# Fitting an antibody Fv to a charged surface of an N-acetyltransferase

A protein surface rich in charged side chains poses a chemical problem: its polar groups are well solvated, and a binder that covers them must supply partners in place of the water it displaces. The site considered here, on an N-acetyltransferase from a Saprospirales bacterium, mixes carboxylates and lysines with a few aliphatic side chains across helices, strands and loops. All structures and binding effects described below come from computation, not from experiment.

Target sequence: MKIQIREIKEYKLDPEMAAKIAYLLQGSFSGYPRGKHFLHQLPSFRLLAESKDTLEGHVAIHHRIISCGEMIYNIFGISDLCVTEKSRKTGIATDLMTKLEQMAVEAQIDFLVLVTNVHEFYAKNGFERAENVCRWVMVQNNKSLGLVRRRVEDGLMYKKLSDLDWPNGELDLMGHIF

Starting Fv: VH: EVQLVESGGGLVKPGGSLKLSCTASGFTFSSFHMSWVRQTPEKRLEWVAFINPKSDYIYYPDTVKGRFTISRDNAENTLYLQMSSLKSEDTAIYYCARKFHRGLDYWGLGTTLTVSS VL: DIQMTQSPSSLSASLGGRVTITCKASQDIREALAWYQHKPGKGPRLLIHYAKILAPGIPSRFSGSGSGRDYSFSISNLEPEDVATYYCLQFRNGLSFGAGTKLELK

Structure prediction before any mutation:
Amino acid sequence: MKIQIREIKEYKLDPEMAAKIAYLLQGSFSGYPRGKHFLHQLPSFRLLAESKDTLEGHVAIHHRIISCGEMIYNIFGISDLCVTEKSRKTGIATDLMTKLEQMAVEAQIDFLVLVTNVHEFYAKNGFERAENVCRWVMVQNNKSLGLVRRRVEDGLMYKKLSDLDWPNGELDLMGHIF
Amino acid sequence: EVQLVESGGGLVKPGGSLKLSCTASGFTFSSFHMSWVRQTPEKRLEWVAFINPKSDYIYYPDTVKGRFTISRDNAENTLYLQMSSLKSEDTAIYYCARKFHRGLDYWGLGTTLTVSS
Amino acid sequence: DIQMTQSPSSLSASLGGRVTITCKASQDIREALAWYQHKPGKGPRLLIHYAKILAPGIPSRFSGSGSGRDYSFSISNLEPEDVATYYCLQFRNGLSFGAGTKLELK
Repeated sequence: MKIQIREIKEYKLDPEMAAKIAYLLQGSFSGYPRGKHFLHQLPSFRLLAESKDTLEGHVAIHHRIISCGEMIYNIFGISDLCVTEKSRKTGIATDLMTKLEQMAVEAQIDFLVLVTNVHEFYAKNGFERAENVCRWVMVQNNKSLGLVRRRVEDGLMYKKLSDLDWPNGELDLMGHIF
Repeated sequence: EVQLVESGGGLVKPGGSLKLSCTASGFTFSSFHMSWVRQTPEKRLEWVAFINPKSDYIYYPDTVKGRFTISRDNAENTLYLQMSSLKSEDTAIYYCARKFHRGLDYWGLGTTLTVSS
Repeated sequence: DIQMTQSPSSLSASLGGRVTITCKASQDIREALAWYQHKPGKGPRLLIHYAKILAPGIPSRFSGSGSGRDYSFSISNLEPEDVATYYCLQFRNGLSFGAGTKLELK
């Protein structure tokens, strides 16, 4: 099985692929909304792992700045990393993350950032847990409900991509949580 | 400038023990994953140990697992490798290396361990 | 358990010339490959990561290419300071080094 990984900008995503992504997400995450290819907001772009006509893996990337005090950080926020059940343990998830890291290094991104309850997988891939209080826009049922200020319950993790250190203060995510 | 300086190498008999040290400067040591890599007399490079900033994720290849222990003291900017039950095949130059992404971007000068009777 | 087959084991070349070194992986490593220079009495130096991206401060006469299982590293316009042993490293799964290539000048 030959897996190809490609980038697709969100605004170029056609309805057929959006449906394939929605199907994969619904099978991968308990409670993911039926027929949706995103949860809170559309990402900037996605990486797709494909074999011929089959979507085997997916990850969504939210390119934004975040801030701590007067410092601004350029980040790739990572969400919805998943692979088909038949492709698990074939290394596709790691290959998606490796491709993303390559892109982030070329683009001089400061950090990869995510929220997860599967801390062991990401720690093995070089991510560290963070305990920052965060501010973000709460989005539920396609509505903005206001700002939330607290620690992220499942866990915030980051991977540094340069000599720039992760800040210890309160983080403004400057948008929705990803 | 990034500097990594290893020390503690020497001559040890089979079955013996030795602790290597690596002092780091020129970067925020406590923020980086660190590794030990060795070069055998045949000039082959082999990964030996890996440790994250908080010392809660540590990995070894099977060839040294159970015999070698990597550790760090972030207050002293020092990485350690405790080696026990040493074998002749552990003879090598041991390098301290800083992890950059998935590779190793800065290496020390190395310290030599010889295991011989 | 990814094995890296590096060739040649040694080579000689003239100043100003060009050399090419190859690494073949036992399986597809998806460009998760780095190239290092190692001189006696010094630690290895990262030249290239992700098969083709130059590390900071590395001159463009060093280059890398390849995909899948097959990777190449080249030095153009050879200079005396290029005398060294060169290694590839795969980082797709674990860390595995090639056996090294010793470069000498004629």

Binder residues carry the prefix HC (heavy chain) or LC (light chain), and unprefixed residues belong to the target. Numbering runs sequentially along each chain and follows no antibody scheme. Each design is made from, and compared with, the best design so far.

## HC Y57R/LC A32D

HC Y57, in CDR-H2, packs against A123, while LC A32, in CDR-L1, only grazes T98. When HC Y57R/LC A32D is introduced, the predicted complex is far weaker, and the starting design is kept. No reliable pose emerges. Both replacements put a charge where a neutral side chain meets the target, which may be costly, but their effects cannot be separated.

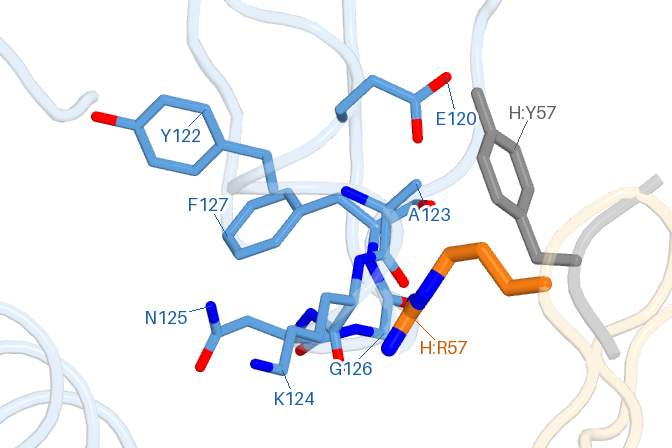
HC Y57R overlaid on the earlier design's pose near A123 and K124, with the old side chain gray, the new one orange and target residues blue. The close-ups each come from a single predicted structure, whose polar contacts are dashed; the discussion ignores those that don't recur across predictions.

## HC F32L/N52R

HC F32, in CDR-H1, lies against K160, and HC N52, in CDR-H2, hydrogen-bonds to E128. This pair probably binds far more loosely than the best design so far and is dropped. The variant cannot be placed with confidence. Arginine might seem a natural partner for E128, but it may be too long here, or the loss of the aromatic ring may be responsible.

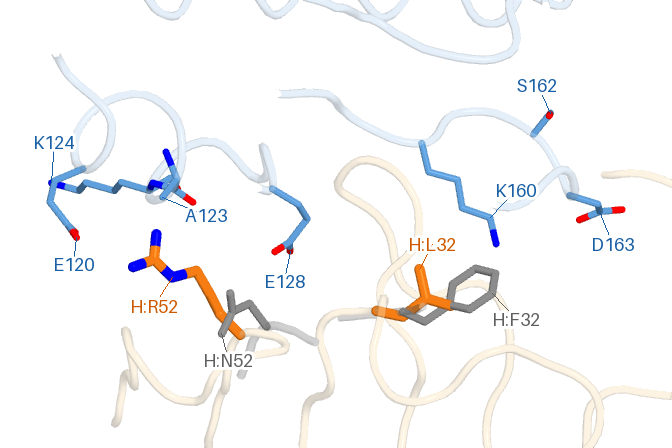
HC F32L and HC N52R, shown with E128, K160 and D163.

## HC F32Y/LC N93D

HC F32 again starts against K160, whereas LC N93, in CDR-L3, has no lasting target contact. HC F32Y/LC N93D is expected to improve binding, and both replacements are carried forward. The tyrosine preserves the packing on K160, which HC F100 now also touches, and the aspartate makes no steady contact. An aromatic ring plausibly suits the lysine's hydrocarbon stem, although the gain cannot be assigned to either replacement.

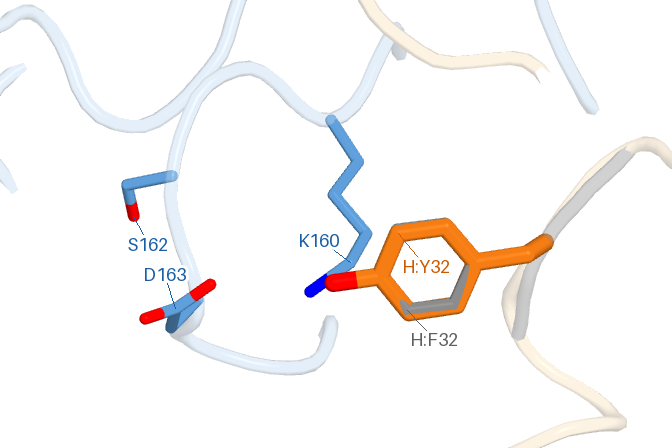
HC F32Y beside K160, S162 and D163.

## HC K99V

HC K99 lies in CDR-H3 and makes no steady contact with the target. Per the model, HC K99V probably enhances recognition, and it is retained. The valine has no steady contact either, yet LC E31 now packs against Q102, and LC R92 gains packing on T94 and a hydrogen bond to the G91 backbone. The effect therefore seems indirect, perhaps arising because a β-branched residue changes how the loop sits between the two chains.

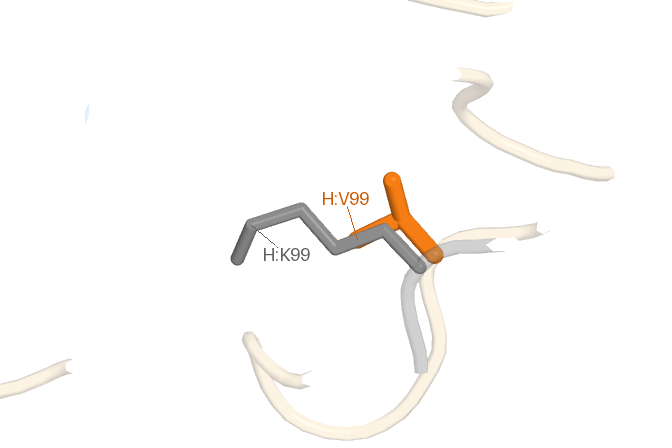
HC K99V, with no target residue near enough to be drawn.

## HC H33Q/LC R92Y

HC H33, in CDR-H1, packs against G126 and E128 and hydrogen-bonds to the latter. LC R92, in CDR-L3, adds a salt bridge with D95 to its G91 and T94 contacts. The variant's predicted grip is about the same as before, so it is not adopted. The glutamine hydrogen-bonds to E128 and the G126 backbone, while the tyrosine packs on T94 and hydrogen-bonds to D95. Neutral donors appear able to serve at both positions, unless a gain at one masks a loss at the other.

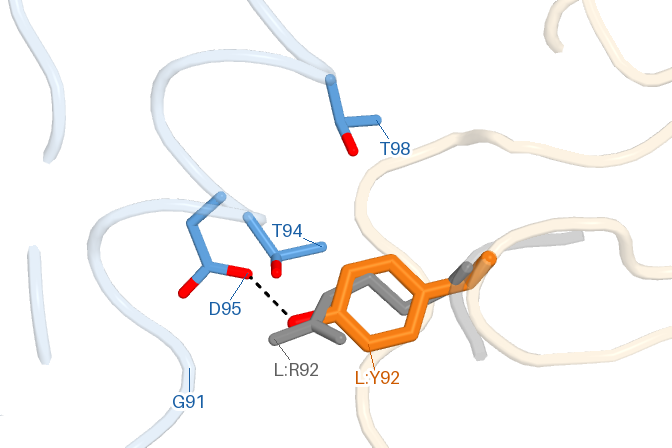
LC R92Y with G91, T94, D95 and T98.

## HC H33F/LC Y50L

HC H33 holds G126 and E128, and LC Y50, in CDR-L2, packs against E101 and Q102 and hydrogen-bonds to E101. With HC H33F/LC Y50L, the modelled complex is much weaker, and the pair is discarded. The phenylalanine touches only G126, and the leucine keeps only Q102, through packing and a backbone hydrogen bond. New contacts from HC Y32 and HC K54 are offset by lost packing from HC N52, LC E31 and LC R92. A likely cost is that neither new side chain can hydrogen-bond to this polar surface.

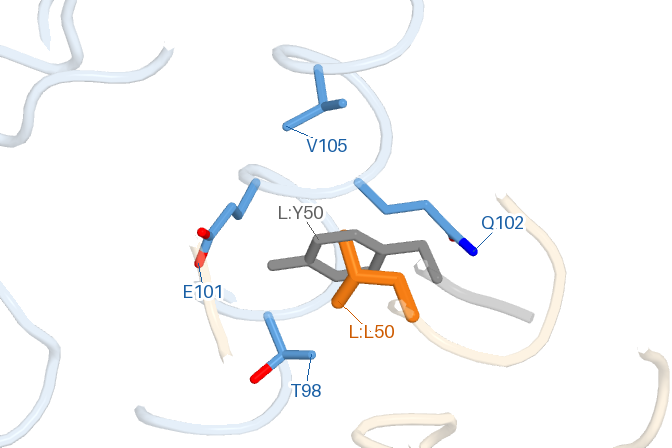
LC Y50L with T98, E101, Q102 and V105.

## HC Y57N/Y59T

These CDR-H2 tyrosines rest on A123 and K124, respectively. The double replacement is probably indistinguishable in affinity from the best design so far, which stays in place. The asparagine hydrogen-bonds to the A123 backbone, the threonine has no steady contact, and LC E31 loses its packing on Q102. The two rings thus seem dispensable, perhaps because the new hydrogen bond compensates for their packing.

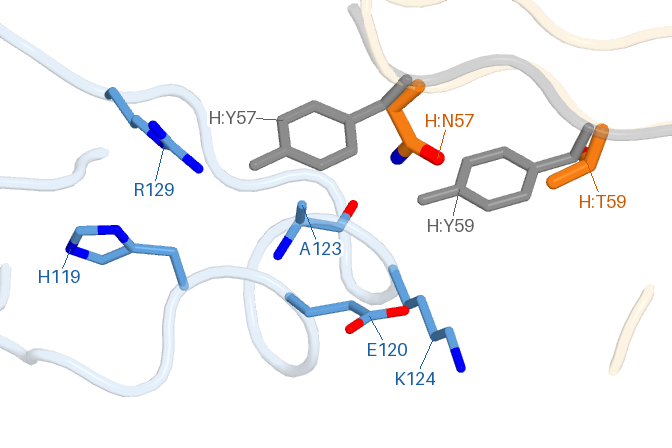
HC Y57N and HC Y59T near E120, A123 and K124.

## HC R102K/LC R30L

HC R102, in CDR-H3, hydrogen-bonds to T98 and N125 and forms a salt bridge with E101, but lies close to the like charge of K159. LC R30, in CDR-L1, packs and forms a salt bridge with D95 and hydrogen-bonds to the I3 backbone. The pair is expected to weaken binding greatly and is set aside. The lysine contacts only N125, the leucine merely packs on D95, and LC E31 and LC R92 also lose contacts. Removing the polar links of LC R30 may be costly, as may keeping a positive charge at HC 102 that no longer pairs with E101.

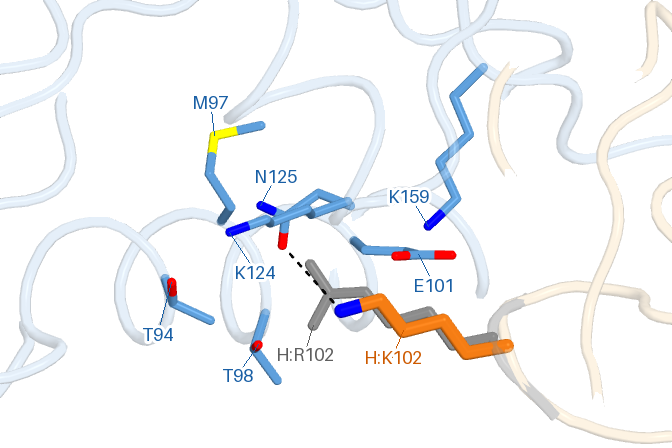
HC R102K among T98, E101, N125 and K159.

## HC P53I/R102S

HC P53, in CDR-H2, packs against E128, and HC R102 bridges to E101 beside K159. Per the model, HC P53I/R102S probably enhances recognition by a large margin, and both replacements are carried forward. The isoleucine keeps the E128 packing. The serine hydrogen-bonds to E101 and K159, and its backbone also bonds to E101, while HC H33 trades its hydrogen bond to E128 for one to the G126 backbone. A hydroxyl can both donate and accept, so it may suit adjacent opposite charges better than either cation does. The isoleucine may nevertheless share the credit.

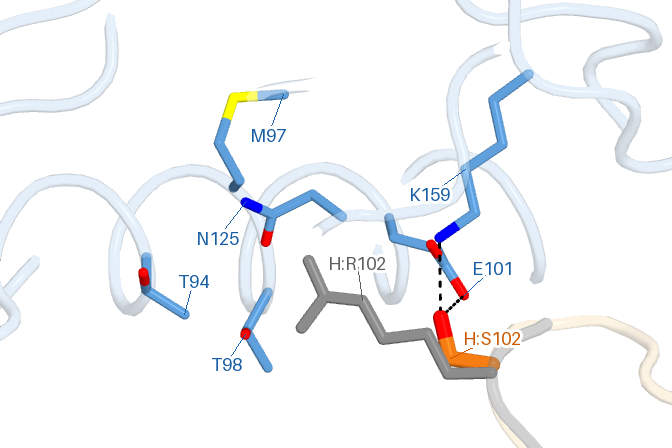
HC R102S among T98, E101, N125 and K159.

## HC F100L/H101Y

In CDR-H3, HC F100 packs against L161 and S162, while HC H101 packs against V105 and L161 and hydrogen-bonds to the L161 backbone. This variant's computed grip is looser than before, and it is not kept. The leucine only brushes K160, L161 and S162. The tyrosine packs on E101, V105 and L161 but lacks the backbone hydrogen bond, and HC S31 loses its packing on K160. Either the reduced coverage or the missing bond could explain the decline.

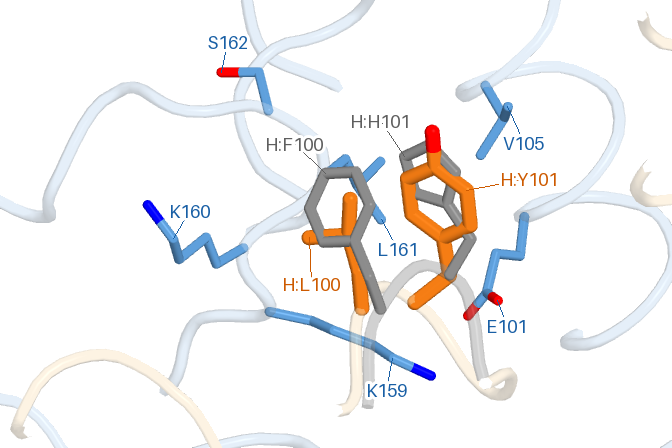
HC F100L and HC H101Y with V105, K160, L161 and S162.

## HC S31R/LC Y50M

HC S31, in CDR-H1, packs against K160 and hydrogen-bonds to D165, while LC Y50 covers E101 and Q102. When both are replaced, the predicted complex is far weaker, so neither change is retained. The arginine packs on D165 and reaches N168 and the W166 backbone, giving up the serine's hydrogen bond to D165. The methionine preserves the packing but not the hydrogen bond to E101, and HC S102 loses its backbone bond to that glutamate. The more distant contacts seem a poor exchange for those lost.

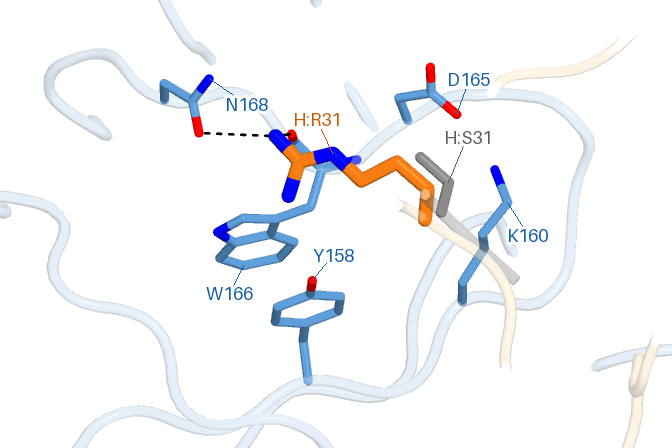
HC S31R near K160, D165, W166 and N168.

## HC S31Y/LC Y50S

The same two residues, HC S31 at K160 and D165 and LC Y50 at E101 and Q102, are now interchanged. The resulting design probably binds far more loosely than the best design so far and is dropped. It yields no trustworthy pose. Both positions keep a hydroxyl, so size may matter: tyrosine could crowd HC 31, and serine could be too short to reach from LC 50.

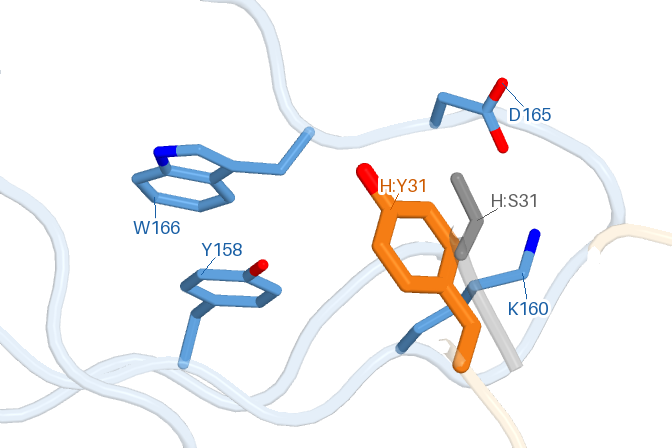
HC S31Y near Y158, K160, D165 and W166.

## LC K52H

LC K52, in CDR-L2, forms a salt bridge with E106. LC K52H is expected to leave binding essentially as it is, and the lysine stays. The histidine hydrogen-bonds to E106, which suggests that a donor suffices here without a full positive charge.

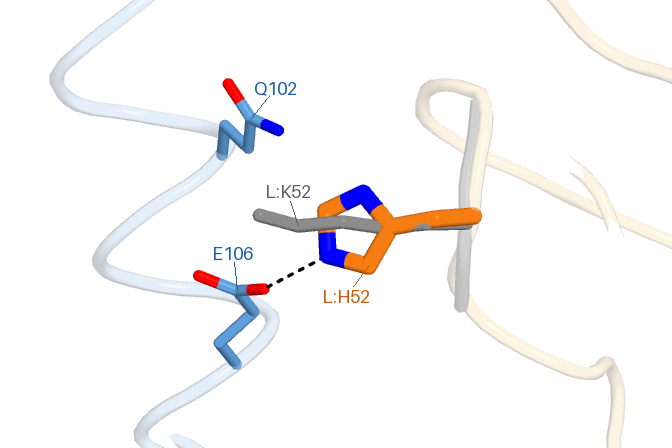
LC K52H with Q102 and E106.

## HC F100V

HC F100, which rests on L161 and S162, is here replaced alone. Per the model, HC F100V probably impairs recognition severely, and the phenylalanine is kept. The valine makes no steady target contact. LC Y50 gains packing on V105, but HC S31 loses K160, and the hydrogen bonds from HC H33 to G126 and from the HC S102 backbone to E101 disappear. Together with the leucine variant, this suggests that a large ring is needed to reach the target loop and steady neighbouring contacts.

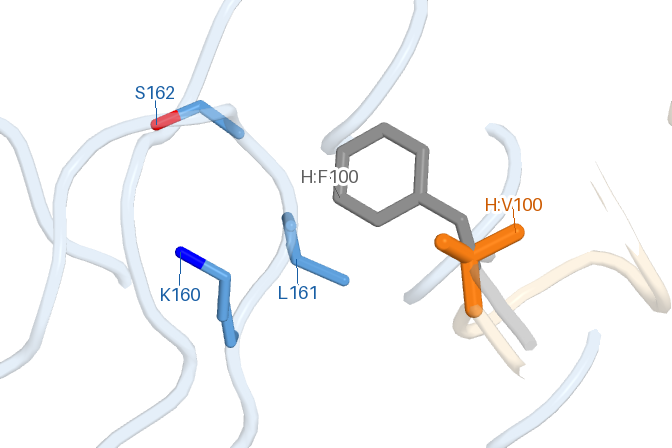
HC F100V with K160, L161 and S162.

## What the predictions favor at this site

The best design overall carries HC F32Y/P53I/K99V/R102S and LC N93D. It is predicted to bind far better than the starting Fv, with a confidently modelled interface.

Final Fv: VH: EVQLVESGGGLVKPGGSLKLSCTASGFTFSSYHMSWVRQTPEKRLEWVAFINIKSDYIYYPDTVKGRFTISRDNAENTLYLQMSSLKSEDTAIYYCARVFHSGLDYWGLGTTLTVSS VL: DIQMTQSPSSLSASLGGRVTITCKASQDIREALAWYQHKPGKGPRLLIHYAKILAPGIPSRFSGSGSGRDYSFSISNLEPEDVATYYCLQFRDGLSFGAGTKLELK

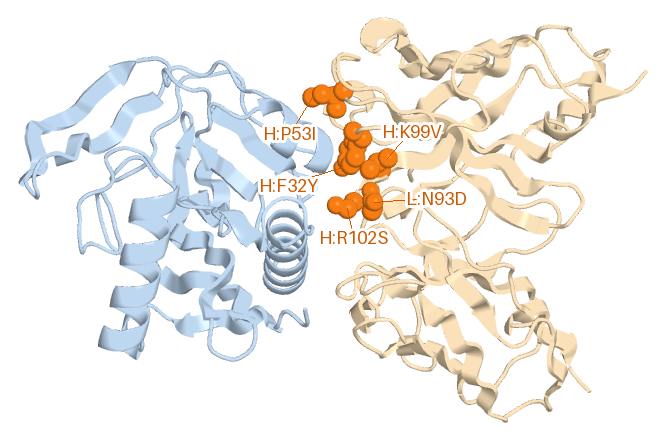
The final complex, with the target pale blue, the binder pale orange and the side chains that differ from the start as orange spheres.

The predictions favor an interface built around CDR-H3, with phenylalanine at HC 100 against L161 and S162, histidine at HC 101 against V105 and L161, and a small neutral hydroxyl at HC 102 between E101 and K159. Valine is preferred to lysine at HC 99, apparently indirectly. Only HC 99 and HC 100 among these are tested alone.

Around this core, the favored designs place an aromatic ring at HC 32 against K160, a serine at HC 31 for D165, and a polar HC 33, asparagine at HC 52 and isoleucine at HC 53 around G126 and E128. Tyrosine at LC 50 covers E101 and Q102, and arginine at LC 30 holds D95 and the I3 backbone. These preferences are less certain because they come from paired replacements. HC 57, HC 59, LC 52 and LC 92 appear to tolerate the neutral polar substitutes tried.

The predictions argue most directly against shrinking HC F100. More tentatively, they disfavor bulk at HC 31, loss of the LC Y50 phenol, nonpolar replacements for hydrogen-bonding side chains, and long cations placed near a carboxylate without regard to the available space or to neighbouring lysines.